Antibody Fv substitutions against acyl carrier protein

The target is acyl carrier protein from Pseudomonadota, whose residues appear without a prefix: MNRVERERIVAFLRERILQRTGLPEARLDNDTPLTDLGIKSVDVVLISGEIEDHFDLEVDPVMMFEYRTVDAVADRLLVLLERA

The starting binder has heavy (H:) and light (L:) chains, each numbered sequentially: VH: QVQLLESGGKLVKPGGSLRLSCAASGFLLKEYSMIWIRQAPGKGLEWISYIFYKSDFTIYADSLMGRFTISRDNAKNSLYLQMNSLRTEDTAVYYCARLDHGEYEGGTDRPAIEHWGQGTLVTVSS VL: DIVMTQSPLSLPVTPGEPASISCRSSQSVVFSKGKAYLEWYLQKPGQSPQLLIYLGSKRFSGVPDRFSGSGSGTDFTLKISRVEAEDAGVYYCMQRLQPSRTFGGGTKVEIK

Structure prediction before any mutation:
């Protein structure tokens, strides 16, 4: 259950990052810091808003930079969802 | 009970270096994001840098041009600001501050900067 | 960076009268679900700053109810319904929507 839910979260994050940034899918590793990929703060803030809407959560607007990677963001979101 | 005490401020010449310290007590530094803010004499507040408690994420004001480095030593419960290539315009009182991000989770409203130190004066002058 | 502009720069106030301070941001500081990532701080003479208002309108613990914050988008206001002598100092707005936090230039409230 948690593995399937985590995979769903990772897929969502990847889809939104690729869609907003135009990065090739091969360039977005789940353990690479997003700042190393040239992702801008405006995109991070917008994606965080989409996370709030999609998962019905409240998150810090810049959480994706603070947690740095898709994997770490997904782990954080899983924790928040388990409390909801 | 939460206390932040900055130290290390002194007179330095332009081009010099200085490391500021911020000793934390009443809480575990590793559990909180931390921030440096400065205030030039007679001027307003200027944010300098931020360090996130759960990762290596740091960020700096663009005006610093890469001259400053924020770091922490969780074993000593202390925050640091390494300042290099100092200029006269870096003369200011430097505050450390704690962000109330702790390990508390949830979609709740959280104040950003609740606890400030008393500041330490850095003077950069010939 | 988001530029924060405060007005007025100086505000002399008679005790017991209202005061109003404006803060304008160069772009919206309102996040999803309507949360404004805008805070108000007071720095009394000779002291470190203290938090008054967060999320645009919420009073921090212990802050008197004569302080209120309002606004949305790019325009925010701090009001003091009846100014007291202890309210003297410099008031700063700050945004934290972006990772690079920015302060307004400050509004000095002086008691006449």
């Amino acid at each position: 259950m948690n593995r399937v839910e985590r995979e769903r979260i990772v897929a969502f994050l990847r889809e939104r990052i690729l869609q907003r940034t135009g990065l090739p899918e091969a360039r977005l590793d789940n353990d690479t810091p997003l700042t190393d990929l040239g992702i801008k703060s405006v995109d991070v803030v917008l994606i965080s808003g989409e996370i709030e809407d999609h998962f019905d959560l409240e998150v810090d607007p810049v959480m994706m930079f603070e947690y740095r990677t898709v994997d770490a963001v997904a782990d954080r979101l899983l924790v928040l969802l388990e409390r909801a | 009970q939460v206390q932040l005490l900055e130290s290390g401020g002194k007179l330095v010449k332009p081009g010099g270096s200085l490391r500021l310290s911020c000793a934390a007590s009443g809480f575990l530094l590793k559990e909180y994001s931390m921030i440096w803010i400065r205030q030039a004499p007679g001027k307003g507040l200027e944010w300098i840098s931020y360090i996130f408690y759960k990762s290596d994420f740091t960020i700096y004001a663009d005006s610093l041009m890469g001259r400053f480095t924020i770091s922490r030593d969780n074993a000593k419960n202390s925050l640091y600001l390494q300042m290099n290539s100092l200029r006269t315009e870096d003369t200011a009182v430097y505050y450390c501050a704690r962000l109330d991000h702790g390990e508390y989770e949830g979609g709740t409203d959280r104040p950003a900067i609740e606890h400030w130190g008393q500041g330490t004066l850095v003077t950069v002058s010939s | 960076d988001i530029v924060m502009t405060q007005s007025p720069l100086s505000l002399p106030v008679t005790p017991g009268e209202p005061a109003s301070i404006s803060c304008r941001s160069s772009q919206s500081v309102v996040f999803s679900k309507g949360k404004a990532y805008l805070e108000w701080y007071l720095q009394k003479p000779g002291q470190s700053p203290q938090l008054l208002i967060y999320l645009g309108s919420k009073r921090f613990s212990g802050v008197p109810d004569r302080f209120s914050g309002s606004g949305s988008g790019t325009d925010f206001t701090l009001k003091i319904s009846r100014v007291e002598a202890e309210d003297a100092g410099v008031y700063y707005c700050m945004q934290r929507l972006q990772p690079s936090r920015t302060f307004g230039g400050g509004t000095k409230v002086e008691i006449k």

All structures here are models, and the effects on binding are estimates that no experiment has tested.

1. H:P111, in CDR-H3, has no steady target contact. Is P to Y at position H:111 a predicted improvement over the starting design? Result: Yes, an improvement. The tyrosine lies against D60, and H:F52 gains V62 and F65, although H:D56 loses its salt bridge to R68. The larger ring probably fills unused space. This mutant becomes the template, the best design so far, on which substitutions are made until another beats it.

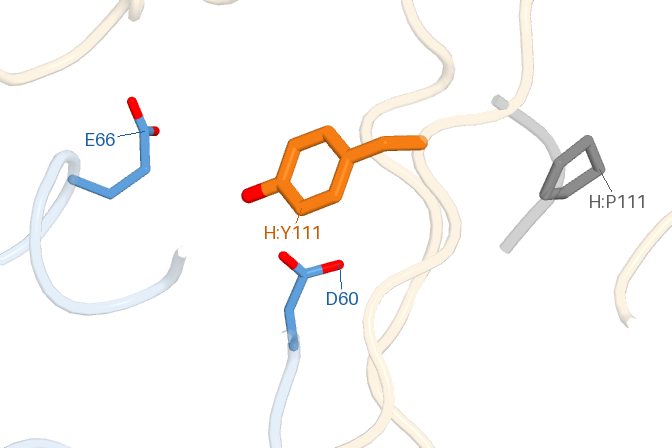
P to Y at H:111 near D60 and E66, with the old binder laid onto the new pose (old side chain gray, new orange, target blue). Dashes in these pictures mark polar contacts in a single prediction; the text follows the consensus of the predictions, so the two can differ.

2. In CDR-H2, H:F52 rests on V62, F65 and E66, and H:K54 on E66 and Y67. How do F to N at position H:52 and K to A at H:54 change binding? Result: They are predicted to erode it severely. The mutant cannot be placed reliably on the target. Losing aromatic packing is a plausible cause, but this pair does not separate the substitutions.

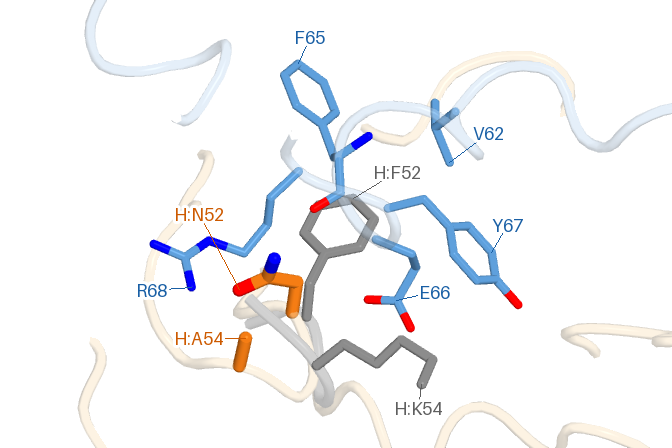
F to N at H:52 and K to A at H:54, laid onto the earlier pose near V62, F65, E66 and Y67.

3. H:Y53 contacts E66, H:K54 contacts E66 and Y67, and H:Y104 in CDR-H3 grazes R83. What do Y to A at position H:53, K to A at H:54 and Y to L at H:104 do to affinity? Result: Predicted affinity decreases. H:A54 keeps its contacts and H:L104 makes none, while H:A53 loses its backbone hydrogen bond and only brushes E66. That looser hold may explain the decline.

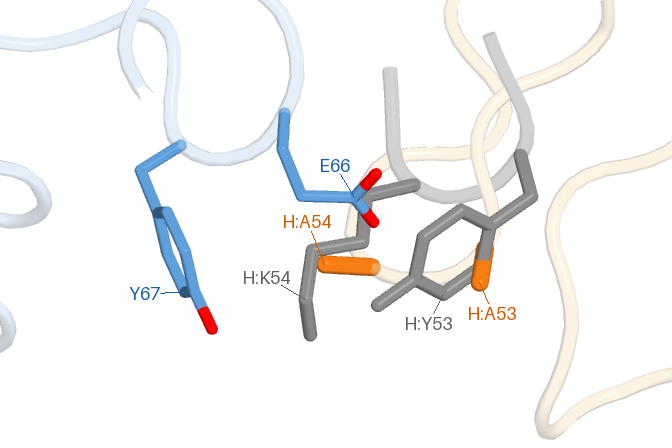
K to A at H:54 and Y to A at H:53, with E66 and Y67.

4. H:Y53 contacts E66, H:T108 in CDR-H3 hydrogen-bonds to E58, and L:Y37 in CDR-L1 rests on P61. Do Y to H at position H:53, T to D at H:108 and Y to H at L:37 weaken binding? Result: Yes, greatly, in the prediction. No dependable pose emerges. Aspartate may repel E58, though any of these substitutions could contribute.

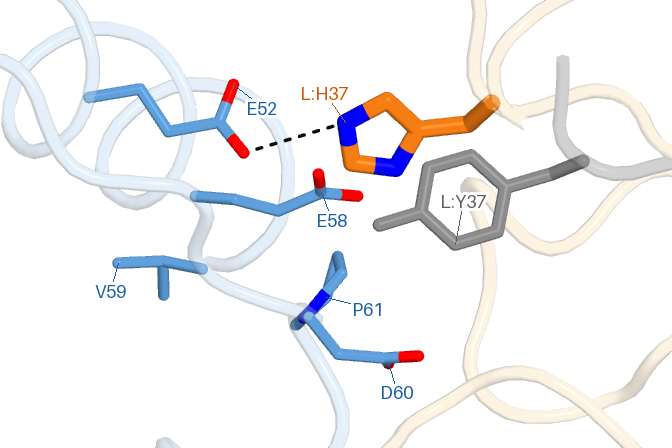
Y to H at L:37, with E52, E58, V59, D60 and P61.

5. H:T108 hydrogen-bonds to E58. Would you regret ordering T to G at position H:108 alone? Result: Probably; predicted binding gets much worse. The model finds no trustworthy placement. Glycine removes the hydroxyl and may also loosen the loop, suggesting that threonine supplies shape as well as a polar contact.

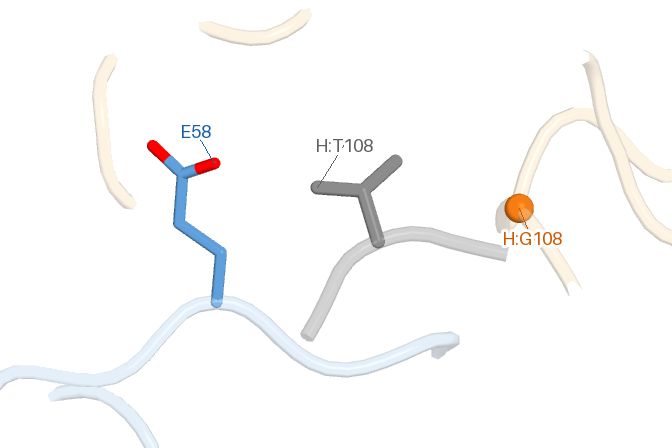
T to G at H:108, laid onto the earlier pose beside E58.

6. H:D109 in CDR-H3 sits against the like-charged D60, and L:Q98 in CDR-L3 just reaches V45. Do D to S at position H:109 and Q to M at L:98 improve on the template? Result: Yes, a predicted improvement, and the new template. H:S109 only skims D60, while L:M98 settles on S41, V42 and V45. Reduced repulsion and added hydrophobic packing are both plausible, and their shares are unknown.

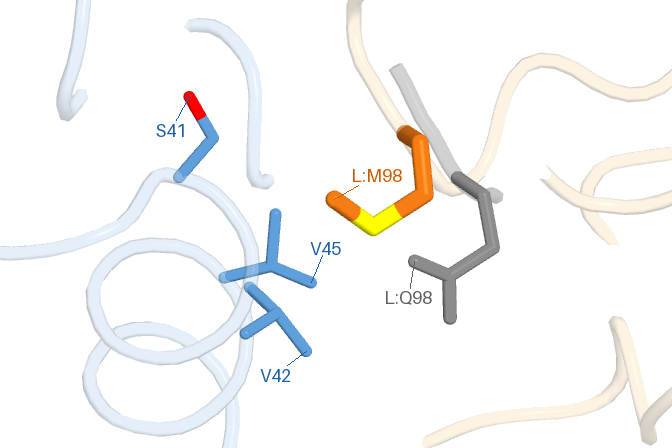
Q to M at L:98, with S41, V42 and V45.

7. H:Y50 in CDR-H2 grazes V62, H:Y111 rests on D60 and V62, and L:R96 in CDR-L3 forms a salt bridge with D60. How do Y to V at position H:50, Y to W at H:111 and R to F at L:96 change binding? Result: They erode predicted binding. H:W111 adds a hydrogen bond to D60 and reaches E66, but H:V50 and L:F96 lose touch with the target. The lost charge pair may outweigh the tryptophan's gains.

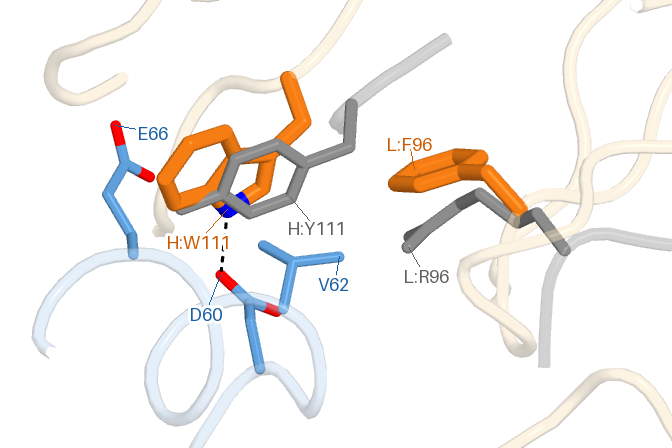
Y to W at H:111 and R to F at L:96, with D60, V62 and E66.

8. H:Y104 has no steady contact in this template. What does Y to L at position H:104 do to affinity? Result: There is no discernible predicted effect, so the template stays. Leucine is also out of contact. This suggests that the CDR-H2 substitutions caused the decline in mutant 3.

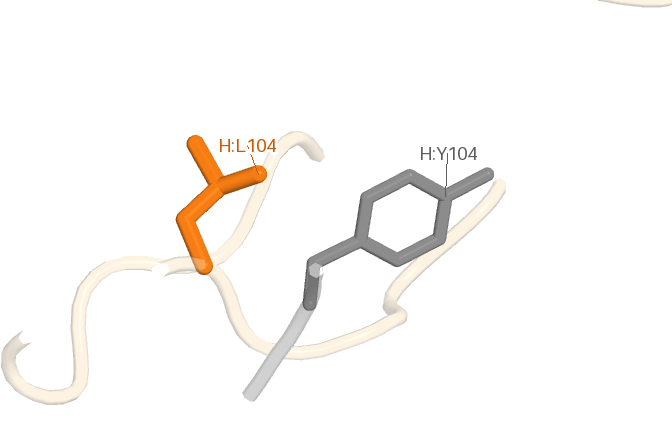
Y to L at H:104, with no target residue close enough to draw.

9. H:Y50 grazes V62, H:Y111 contacts D60 and V62, and L:P99 in CDR-L3 rests on F65. Do Y to S at position H:50, Y to F at H:111 and P to T at L:99 weaken binding? Result: Yes, the predicted loss is large. L:T99 keeps F65 and gains V62 and a hydrogen bond to S41, but H:S50, H:F111 and H:F52 all lose V62. Poorer heavy-chain coverage of that valine may be responsible.

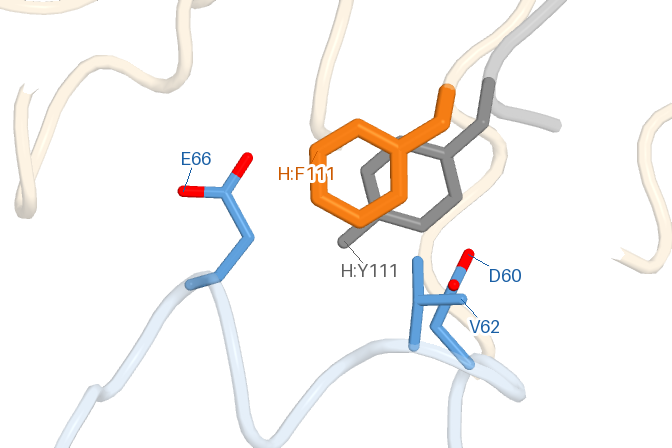
Y to F at H:111, with D60, V62 and E66.

10. H:F57 in CDR-H2 lies against T35, F65 and R68, while H:H101 and H:R110 in CDR-H3 lack steady contacts. Would you regret ordering F to Y at position H:57, H to E at H:101 and R to T at H:110? Result: No, predicted binding improves, and this becomes the template. H:Y57 keeps the same partners, H:T110 stays out of contact, and H:E101 reaches V62 and E66. That packing may help, but it brings like charges together, so the contacts do not fully explain the gain.

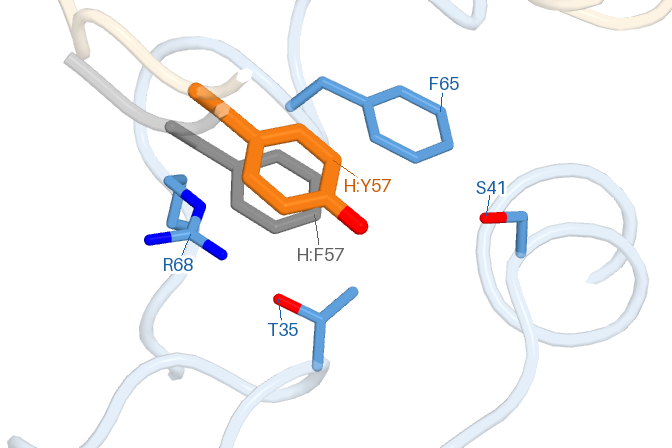
F to Y at H:57, with T35, S41, F65 and R68.

11. H:Y53 contacts E66, and L:F31 in CDR-L1 covers V45, L46 and G49. Are Y to M at position H:53 and F to Y at L:31 an improvement over the template? Result: No, a predicted step backward. H:M53 keeps the backbone hydrogen bond to E66 without the packing, and L:Y31 loses V45. An added hydroxyl may suit this nonpolar patch poorly, though either substitution could be responsible.

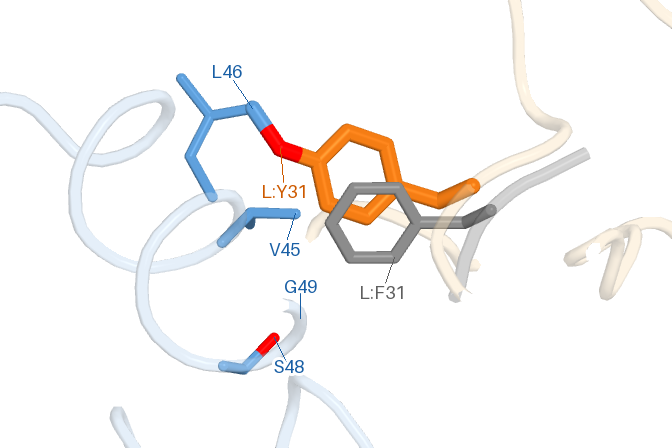
F to Y at L:31, with V45, L46, S48 and G49.

12. H:S55 in CDR-H2 hydrogen-bonds to F65 and E66 and touches R68; in CDR-L3, L:L97 rests on V45 and L:P99 on F65. How do S to G at position H:55, L to T at L:97 and P to L at L:99 change binding? Result: Predicted binding erodes sharply. The pose shifts, H:G55 disengages and L:T97 makes only glancing contacts, although L:L99 retains F65. Losing polar and hydrophobic anchors together probably unsettles the fit.

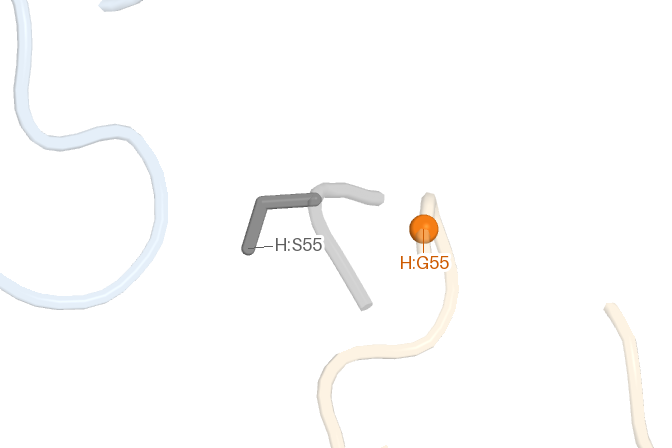
S to G at H:55, with the old binder laid onto the new pose and no target residue close enough to draw.

13. H:F52 covers V62, F65 and E66, H:S55 bonds to F65 and E66, and L:S32 in CDR-L1 bonds to G49, E52 and D53. What do F to L at position H:52, S to R at H:55 and S to H at L:32 do to affinity? Result: Predicted affinity falls steeply. In a shifted pose, H:L52 retains only E66, H:R55 pairs with D31 instead, and L:H32 loses the hydrogen bond to E52. The new salt bridge apparently cannot replace the close CDR-H2 fit.

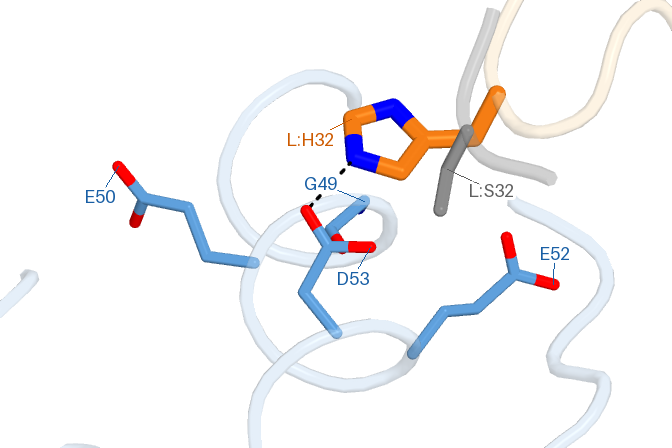
S to H at L:32, with G49, E50, E52 and D53.

14. H:K54 touches E66 and Y67 and bonds to E66 through its backbone. Does K to H at position H:54 weaken binding? Result: No, predicted binding looks unaffected, and the template stays. Histidine keeps these contacts, as alanine did in mutant 3, so the backbone probably matters more here than the charge.

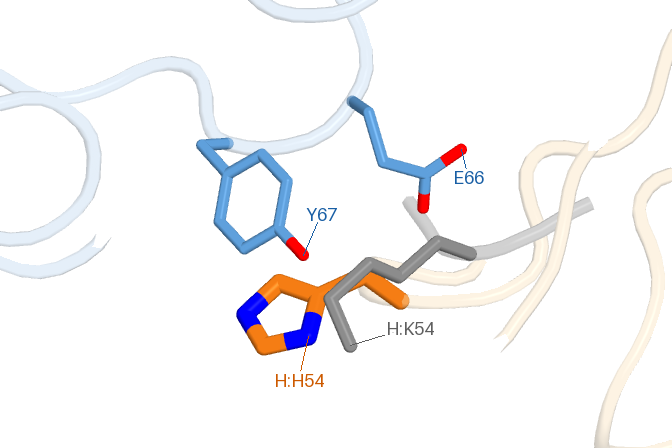
K to H at H:54, with E66 and Y67.

15. H:F52 rests on V62, F65 and E66. Would you regret ordering F to N at position H:52 alone? Result: Probably; predicted binding gets far worse. Asparagine bonds to the backbone of F65 but loses the packing, and H:Y53 and H:K54 lose their backbone bonds to E66. The ring likely both covers the hydrophobic patch and positions the loop. Its loss could account for mutant 2.

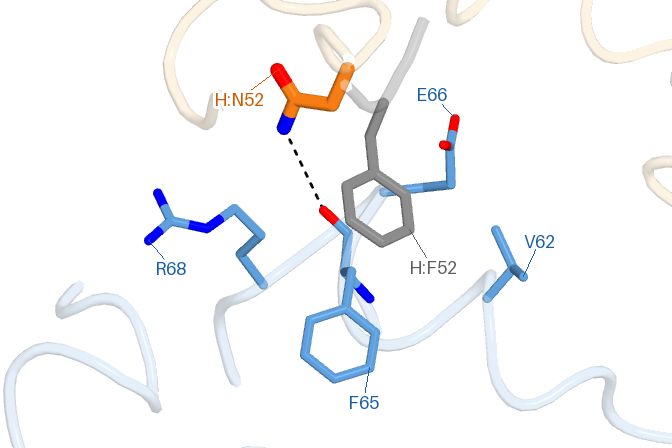
F to N at H:52, with V62, F65, E66 and R68.

16. L:K35 in CDR-L1 forms salt bridges with E52 and E58. Is K to L at position L:35 an improvement over the template? Result: No, it is predicted to be a step backward. Leucine touches E58 but cannot pair with its charge. This acidic site apparently prefers a positive side chain.

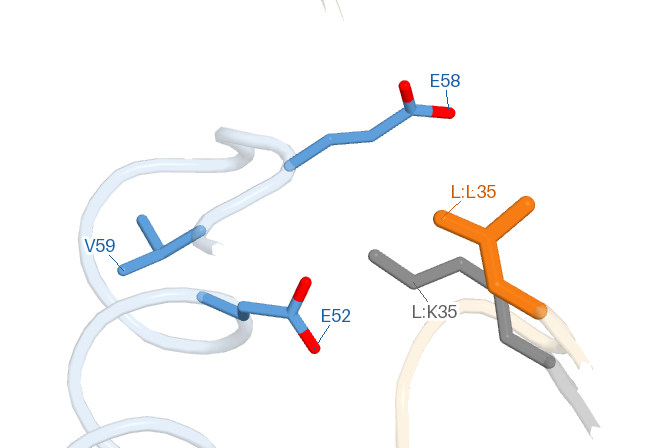
K to L at L:35, with E52, E58 and V59.

17. H:F52 covers V62, F65 and E66, and H:Y53 contacts E66. How do F to N at position H:52 and Y to A at H:53 change binding? Result: They erode it heavily in the model. Both residues still contact E66, and H:D56 regains R68, but position H:52 loses V62 and F65, and H:K54 disengages. As in mutant 15, the missing phenylalanine is the likely cause.

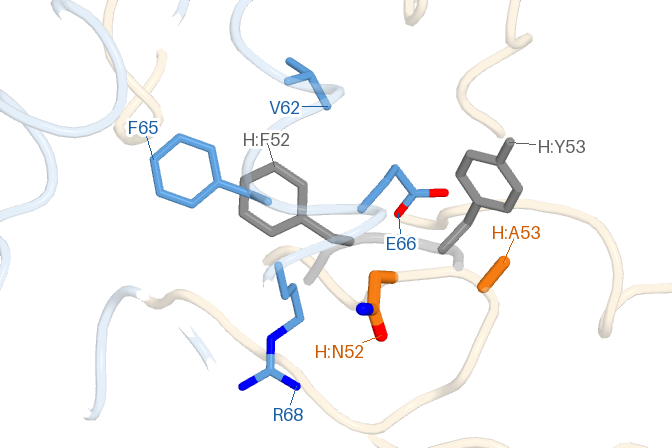
F to N at H:52 and Y to A at H:53, with V62, F65, E66 and R68.

18. Neither H:G107 in CDR-H3 nor L:R101 in CDR-L3 has a steady target contact. What do G to R at position H:107 and R to Y at L:101 do to affinity? Result: Predicted affinity decreases. H:R107 finds no partner and L:Y101 only grazes V62, while H:E101 loses V62 and L:M98 loses S41. The cause is unclear, but may involve altered loop shape.

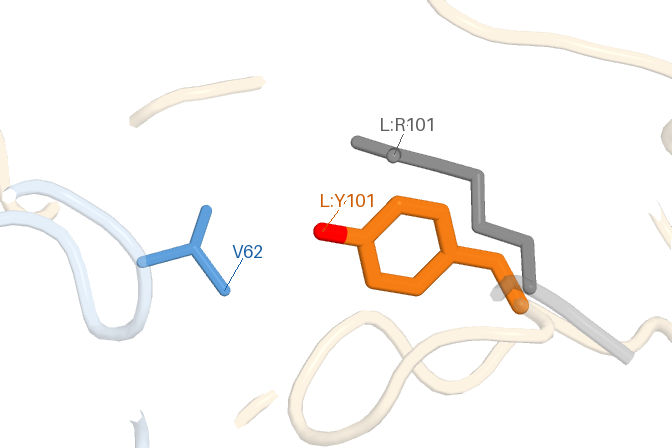
R to Y at L:101, with V62.

The best design is mutant 10, which carries the substitutions of mutants 1, 6 and 10: VH: QVQLLESGGKLVKPGGSLRLSCAASGFLLKEYSMIWIRQAPGKGLEWISYIFYKSDYTIYADSLMGRFTISRDNAKNSLYLQMNSLRTEDTAVYYCARLDEGEYEGGTSTYAIEHWGQGTLVTVSS VL: DIVMTQSPLSLPVTPGEPASISCRSSQSVVFSKGKAYLEWYLQKPGQSPQLLIYLGSKRFSGVPDRFSGSGSGTDFTLKISRVEAEDAGVYYCMQRLMPSRTFGGGTKVEIK

It is predicted to bind far better than the starting design, with moderate confidence in the modeled interface.

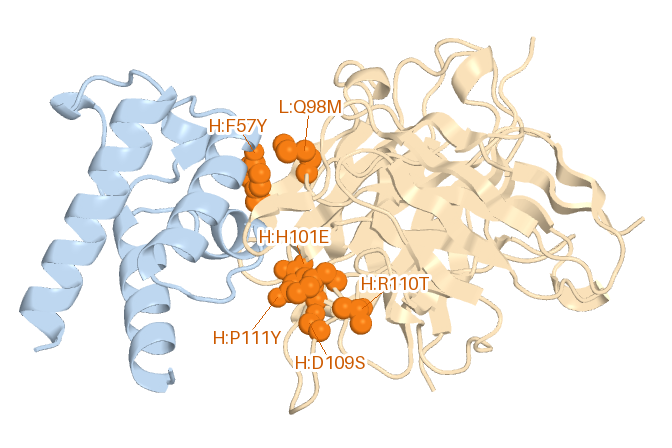
The final complex, with the target pale blue, the binder pale orange and side chains that differ from the start as orange spheres.

The predictions favor hydrophobic cover for the target's nonpolar helical patches and polar or positive partners for its acidic residues. Around V62, F65 and E66, keep phenylalanine at H:52 and tyrosine at H:111. Grouped substitutions, which are weaker evidence, also support aromatics at H:53 and H:57, a small hydrogen-bonding serine at H:55, and nonpolar L:F31, L:L97 and L:M98 around V45.

On the acidic surface, the models favor a positive charge at L:35 for E52 and E58, and probably at L:96 for D60. They also favor keeping H:T108, although its bond to E58 does not persist in the final model. Positions H:54 and H:104 tolerate histidine and leucine, respectively. Avoid a small polar residue at H:52, glycine at H:108, and trading salt bridges for hydrophobic bulk. An acid beside D60 also looks unhelpful, though H:E101 shows that a nearby like charge need not rule out a design.